# Replication Factor A Protein 3: Reading a Helical Minibinder Interface

The target is replication factor A protein 3 from the fungus Serendipita, possibly one domain of the full protein. It is the small subunit of the complex that coats single-stranded DNA in eukaryotic cells.

Target sequence: MDHKAPRVNAARMRSYLGETVRCPCKIKSINGNRAVVELADGGDIEVSISDDGNIRDKFVEIVGKVETPTTLKMFTALNLGDNIDMAAVNHTIELMHTAVMAEYWGTKP

The site combines a long helix (A87 to M96), the chain end around M101, Y104 and W105, the loop at N83 to D85, and a basic patch of K4, R7 and R22. The binder is a 78-residue helical minibinder. Its helix 3 lies across most of the site, with helix 4 alongside and helix 2 at the edge near Y104.

Starting binder: MLSEETYERLKKKLKEEPTPETFKEVFRELKKAGAKEQIVEVFDDLVPYLAKVTDKYGAEVAEEVVEKIEEALKEAAQ

Modelled complex:
Amino acid sequence: MDHKAPRVNAARMRSYLGETVRCPCKIKSINGNRAVVELADGGDIEVSISDDGNIRDKFVEIVGKVETPTTLKMFTALNLGDNIDMAAVNHTIELMHTAVMAEYWGTKP
Amino acid sequence: MLSEETYERLKKKLKEEPTPETFKEVFRELKKAGAKEQIVEVFDDLVPYLAKVTDKYGAEVAEEVVEKIEEALKEAAQ
């Protein structure tokens, strides 16, 4: 089944260990092959990047594999601009994890 | 169950009138047609949409829109 990966926040990372997820986030820092990003619920994670990933904006959505509850291996990033409200994004993530909606997105409530 | 013409019409309506009521109608129609993949596809764009709302109307409006969409989707899921 070729569904898009579920969107997650920092609190939900451990539920997806070893799985591919989408993480809307704010870039806090990039140093070499490592980035620190703030996910939609305010939690920080570390992202392992193999190339620049074409990250240009303050806010991006990172597609990657969850390696630990606080680390992600990036596959790709999609630029979201410089002005997105992460509280609204986090509410959307939590909505998609409700029992009603989890059936459609394959999320783990 | 869901024709291509119907799906394109629903997507166009949501693009033209991205209101909580339109999200409710689109979800209800897609759910009635058993169109799970289309539901995921249509609502997956909510995050980019919220970026546009924030740019144009500010954070408070974006948060209110999500709250209203959540209420509408929960109501339509019943």

Structures and outcomes alike are computed: each verdict rests on a modelled interface, not on measured binding. Each step tests its swaps on the baseline, the best design so far, and only a swap set that beats it is carried forward.

## Helix 3 across the aromatic end and basic patch

What happens when K36V/F43E/L46Y on helix 3 and E67N on helix 4 go in together?

Result: The set is strongly disfavored by the calculation, and the baseline stays. In the baseline, K36 pairs with target E103, F43 packs on W105, L46 on T92 and E67 on H91. None of these contacts is confidently placed afterwards. Putting a charge where F43 meets an aromatic ring may contribute, but four swaps came together and none can be blamed alone.

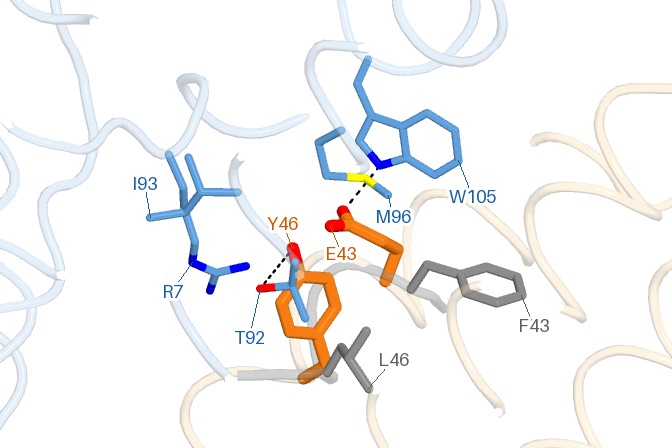
Close-up of F43E and L46Y near target residues T92, M96 and W105, with the old side chains gray, the new ones orange and the target blue. Each close-up shows one of several predicted models, with close polar atoms joined by dashes; the text goes by what most predictions agree on, which may be fewer bonds.

Can helix 3 take a proline at its acidic position, D44P?

Result: D44P is expected to be a much weaker binder, so the baseline is unchanged. D44 forms salt bridges with target K4, R7 and R22 and a hydrogen bond with W105, while its backbone bonds to R7. The model no longer places this residue reliably. The lost negative charge is a likely reason, though proline also tends to disrupt helices, and this step cannot separate the two.

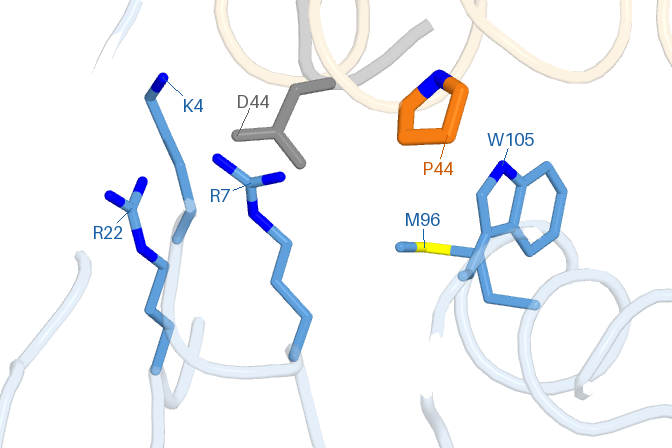
Close-up of D44P beside target residues K4, R7, R22 and W105.

## Helix 4 over H91, and the loop at N83

Does an aromatic side chain suit helix 4 at position 70, as in E70F?

Result: The calculation strongly disfavors E70F, and the baseline holds. E70 hydrogen-bonds to target H91 and packs on H91 and L95. With phenylalanine, no dependable contact remains in the model. Phenylalanine's side chain cannot hydrogen-bond to H91, which probably matters here.

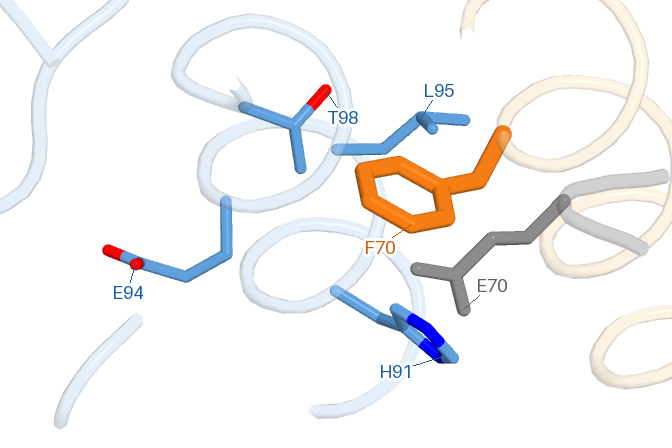
Close-up of E70F, laid onto the earlier design's pose, with target residues H91 and L95.

What if the polar residue near the end of helix 3 becomes greasy, D55L?

Result: D55L is predicted to bind far less well, and it is not kept. D55 hydrogen-bonds to target N83, and leucine has no reliably modelled contact in its place. The likely cost is a polar partner for N83, which a hydrocarbon side chain cannot supply.

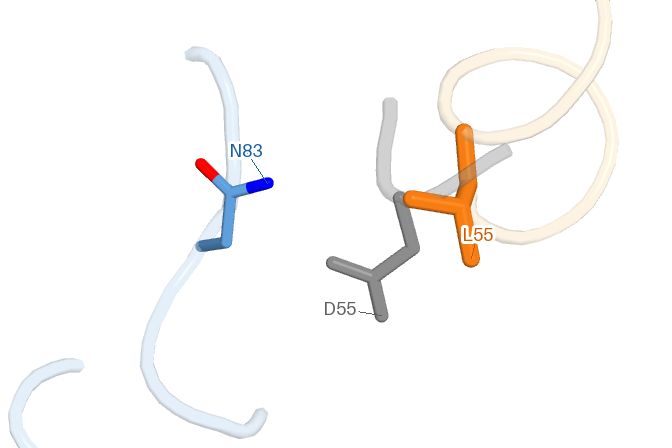
Close-up of D55L, laid onto the earlier design's pose, with target residue N83.

## Both helices together

How does the design respond to V40I/D44Y on helix 3 with E67N/E70I on helix 4?

Result: This combination is expected to be a much weaker binder; the baseline remains. V40 packs on target Y104 and W105, D44 holds the basic patch, and E67 and E70 meet H91. All four lose a trustworthy placement. Removing two acids that have polar partners is a plausible cause, but the step does not isolate it.

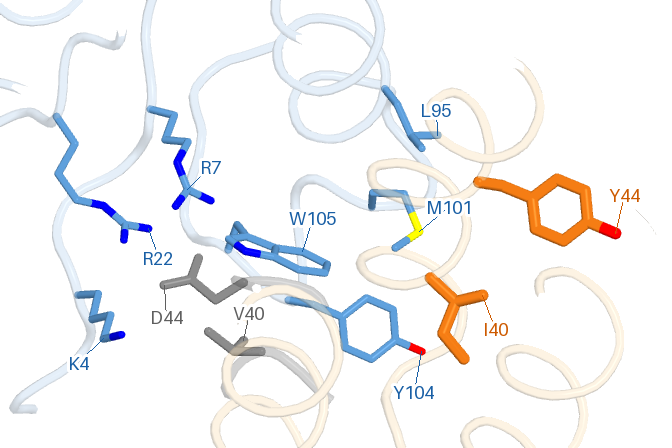
Close-up of D44Y and V40I, laid onto the earlier design's pose, with target residues K4, R7, R22, Y104 and W105.

Would tyrosine, aromatic but with a hydroxyl, do better at position 70, as in E70Y?

Result: E70Y is strongly disfavored by the calculation, leaving the baseline in place. Here the new contact can be read: Y70 still packs on target L95, but both the hydrogen bond and the packing with H91 are gone. Losing H91 is the likely reason, and it fits the other swaps seen at this position.

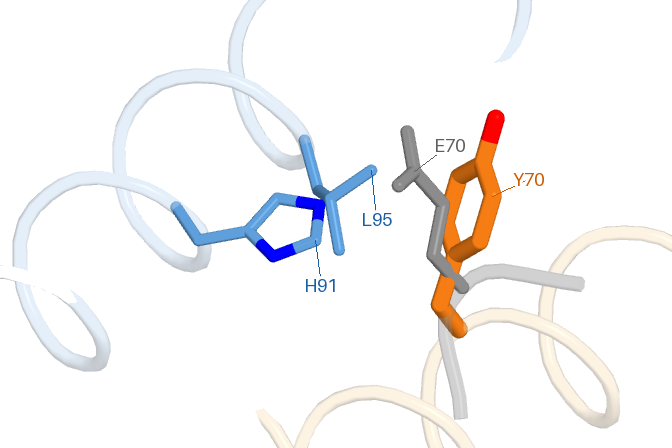
Close-up of E70Y with target residues H91 and L95.

What do F27Q on helix 2, V40I/V47A on helix 3 and A59N on helix 4 do as a group?

Result: The group is predicted to be far weaker, and none of it is carried forward. F27 packs on target M101 and Y104, V40 on Y104 and W105, V47 on R7 and V89, and A59 on D85. Those contacts are no longer confidently modelled. Less nonpolar surface at 27 and 47 may hurt, though the four effects cannot be told apart.

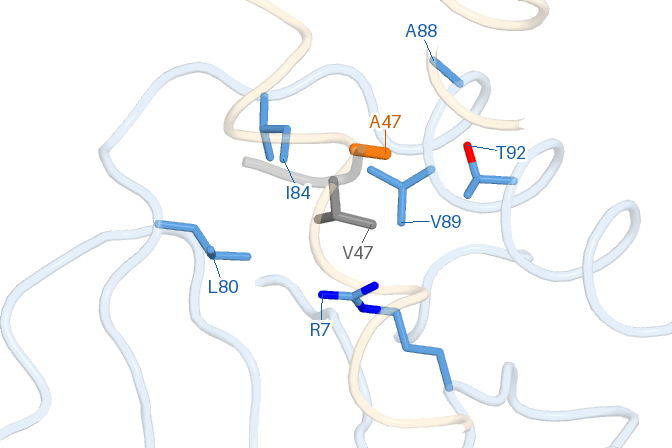
Close-up of V47A, laid onto the earlier design's pose, with target residues R7, L80 and V89.

## The helix 2 edge and Y104

Does it matter if a charged residue at the rim of helix 2 becomes nonpolar, K31M?

Result: K31M is strongly favored by the calculation and becomes the new baseline. Its own contacts do not explain this, since both K31 and M31 only graze target Y104. Elsewhere, D44 gains packing on K4 but loses its salt bridge with R7, V47 trades V89 for L80, and T54's side chain now hydrogen-bonds to the backbone of D85. Whether these shifts cause the gain is unclear.

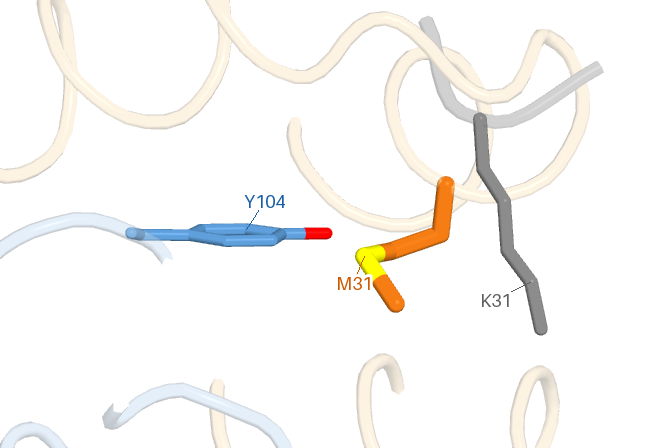
Close-up of K31M beside target residue Y104, with the old binder laid onto the new pose.

Can lysine replace valine against the aromatic end, V40K?

Result: The calculation rates V40K about level with the baseline, so it is not adopted. K40 keeps the packing on target Y104 and W105, and its side chain adds a hydrogen bond to the backbone of Y104. F43 also gains a backbone hydrogen bond to R7. Lysine's long carbon chain probably lets it preserve the packing, but the extra bonds bring no clear predicted benefit here.

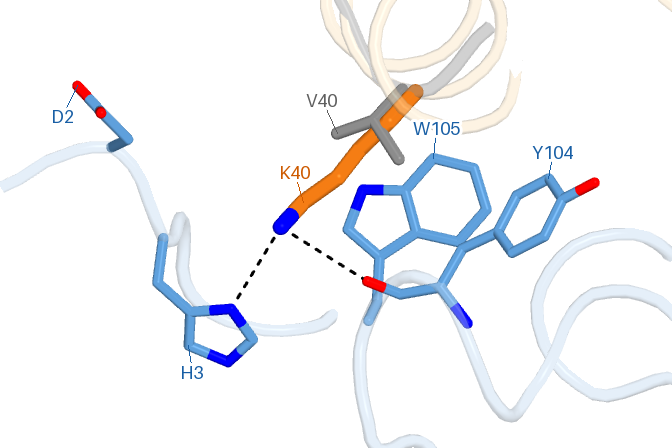
Close-up of V40K with target residues H3, Y104 and W105.

## The D85 loop and its neighbors

What follows from E37L/L46T/A51S on helix 3 plus L73Y on helix 4?

Result: This set is expected to be a weaker binder, by a plain margin, and the baseline stays. S51 keeps its packing on target I84 and its side chain gains a hydrogen bond to the backbone of L80, while Y73 still packs on M101. Against that, T46 makes only slight contact with T92, L37 loses a marginal touch on M1, V47 loses P24, and T54 loses D85. The smaller nonpolar surface at 46 may contribute, but the swaps are not separated.

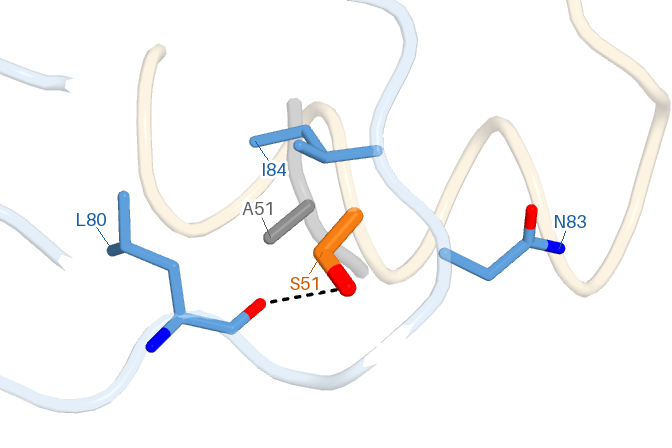
Close-up of A51S with target residues L80, N83 and I84.

If a glutamate sits close to an acidic target residue, does reversing its charge help, as in E63R on helix 4?

Result: E63R comes out roughly even with the baseline, which is retained. E63 sits near target D85, a like-charge pairing, and packs on D85 and A88. R63 turns the clash into a salt bridge but loses A88, and T54 loses its contacts with D85. The gain in charge pairing may be offset by those losses.

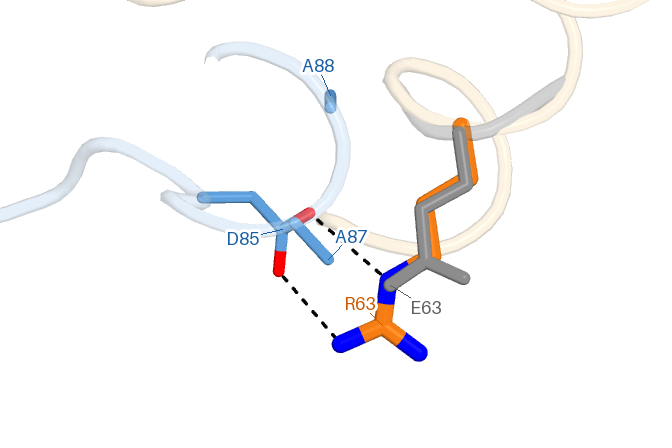
Close-up of E63R with target residues D85 and A88.

## Along the length of helix 3

What does the combination I39V/V40K/K52E/D55E do?

Result: The combination is favored by the calculation and becomes the new baseline. V39 keeps its packing on target Y104. K40 packs on Y104 and W105, and its side chain hydrogen-bonds to H3 and to the backbone of Y104; F43 gains a backbone hydrogen bond to R7. E52 touches nothing on the target, and E55 stays at the margin of N83. The added polar contacts at K40 may help, yet V40K alone showed no clear gain, so credit belongs to the set.

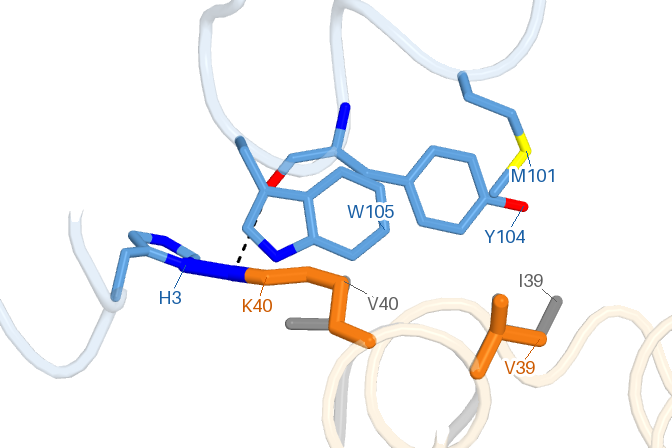
Close-up of V40K and I39V with target residues H3, Y104 and W105.

Does more nonpolar bulk help, with K36I/L50I/T54L on helix 3 and A62F on helix 4?

Result: These swaps together are predicted to be much weaker, and the baseline is kept. They replace K36, which pairs with target E103, L50, which packs on A88 and V89, and T54, which bonds to the backbone of D85; A62 has only slight contact. None of the new side chains is placed with confidence. Losing polar partners at 36 and 54 is a possible reason, not an isolated one.

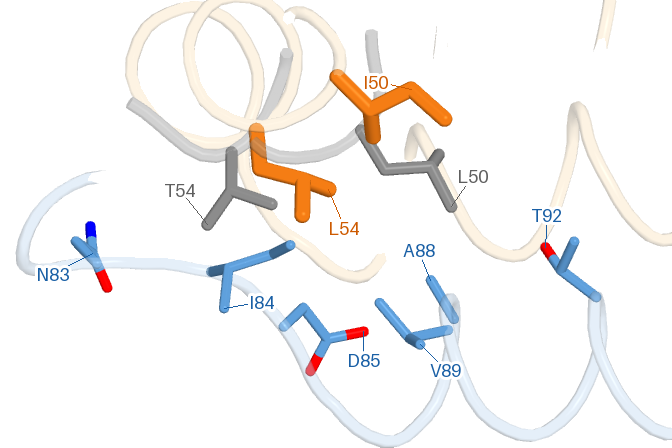
Close-up of T54L and L50I, laid onto the earlier design's pose, with target residues I84, D85, A88 and V89.

## Helix 4's packing face and the outer surfaces

Can the helix 4 position facing the target's long helix carry a charge, V66K?

Result: V66K is strongly disfavored by the calculation, so the baseline does not move. V66 packs on target A88 and H91, and K66 has no dependable contact in the model. A long, charged side chain probably fits poorly where a compact nonpolar one packs.

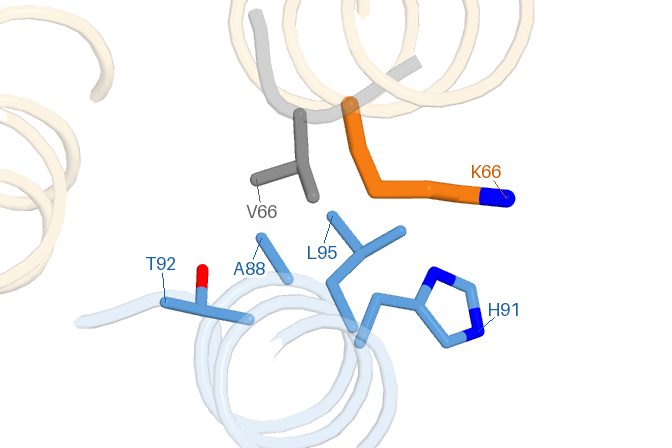
Close-up of V66K with target residues A88 and H91.

What does removing a hydroxyl on helix 1 do, Y7F?

Result: Y7F makes no real difference in the calculation, and the baseline stands. Neither side chain has a steady contact with the target, which is consistent with the flat outcome.

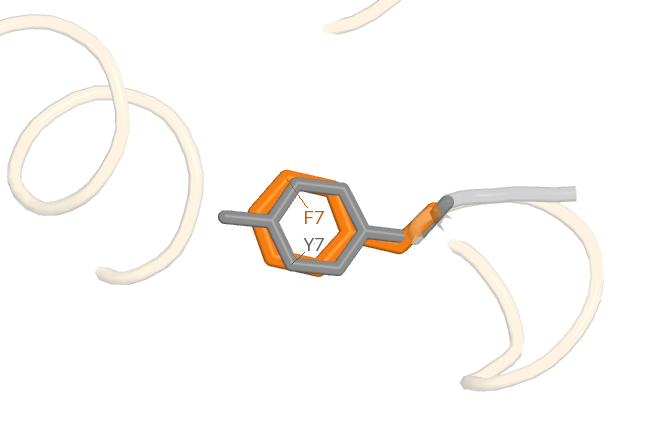
Close-up of Y7F, with no target residue close enough to be drawn.

How does helix 3 fare with K36L/K40A/F43V/L46F?

Result: The set is expected to be a far weaker binder, and the baseline remains. L36 keeps target Y104 but loses the salt bridge with E103. A40 loses both hydrogen bonds and its packing on Y104, V43 no longer reaches T92 or L95, and F46 still packs on T92. Smaller side chains at 40 and 43 probably cover less of the target, though the shares cannot be divided.

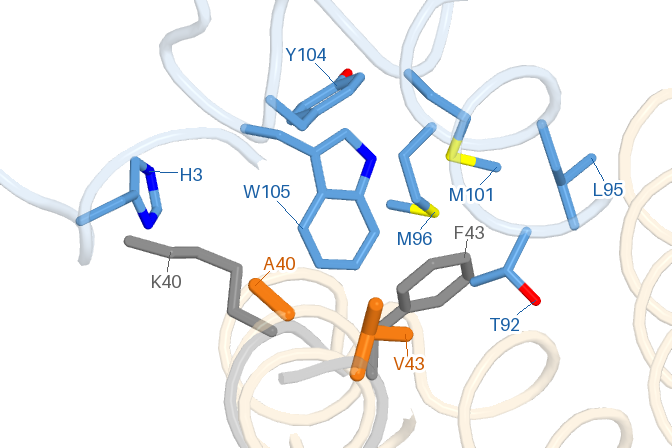
Close-up of F43V and K40A with target residues H3, T92, L95, Y104 and W105.

Does flipping a charge on the outside of helix 4 matter, K74E?

Result: K74E scarcely changes the prediction, so the baseline is not replaced. Position 74 has no steady target contact with either residue, which fits the result.

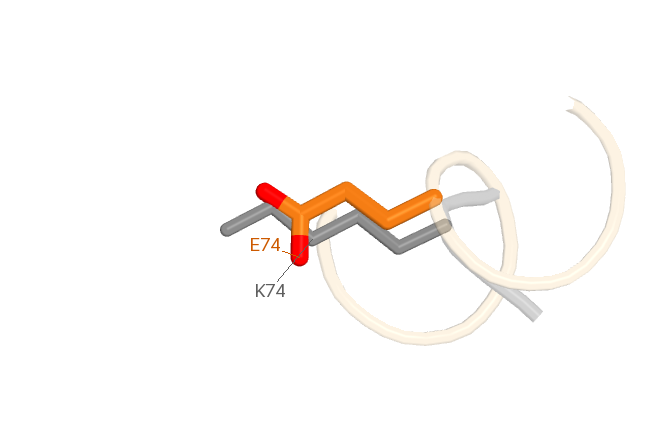
Close-up of K74E, with no target residue close enough to be drawn.

## The overall best design

The best design carries K31M together with I39V/V40K/K52E/D55E. It is predicted to be a far stronger binder than the start, with a confidently modelled interface.

Final binder: MLSEETYERLKKKLKEEPTPETFKEVFRELMKAGAKEQVKEVFDDLVPYLAEVTEKYGAEVAEEVVEKIEEALKEAAQ

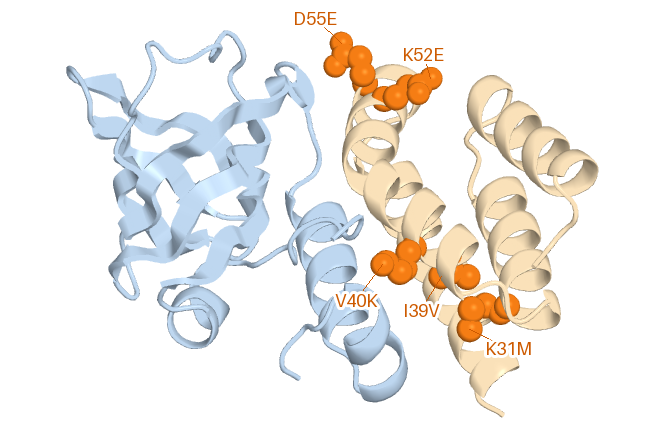
The whole final complex, with the target pale blue, the binder pale orange, and the side chains that differ from the start shown as orange spheres.

## What this target wants from a binder

The predictions favor a helix 3 that mixes nonpolar packing with well-placed charge. Keep an acid at 44 for the basic patch of K4, R7 and R22; proline there is strongly disfavored, and tyrosine appears only in a losing set. Keep F43 against W105 and L46 against T92, with the caution that their replacements were tested only in groups. The same caution covers K36, whose salt bridge with E103 is missing from every set that replaces it.

At position 40, valine and lysine both suit the aromatic end, and lysine adds polar contacts. Near N83, an acid at 55 looks safer than leucine.

On helix 4, E70 should keep its hydrogen bond to H91: phenylalanine and tyrosine each fail alone in the calculation. Position 66 wants a compact nonpolar side chain, not lysine. Position 63 tolerates either charge beside D85.

Sites without steady target contact, such as 7 and 74, offer little to gain in these predictions. K31M is a reminder that a position at the rim can still matter greatly, for reasons the contacts do not reveal.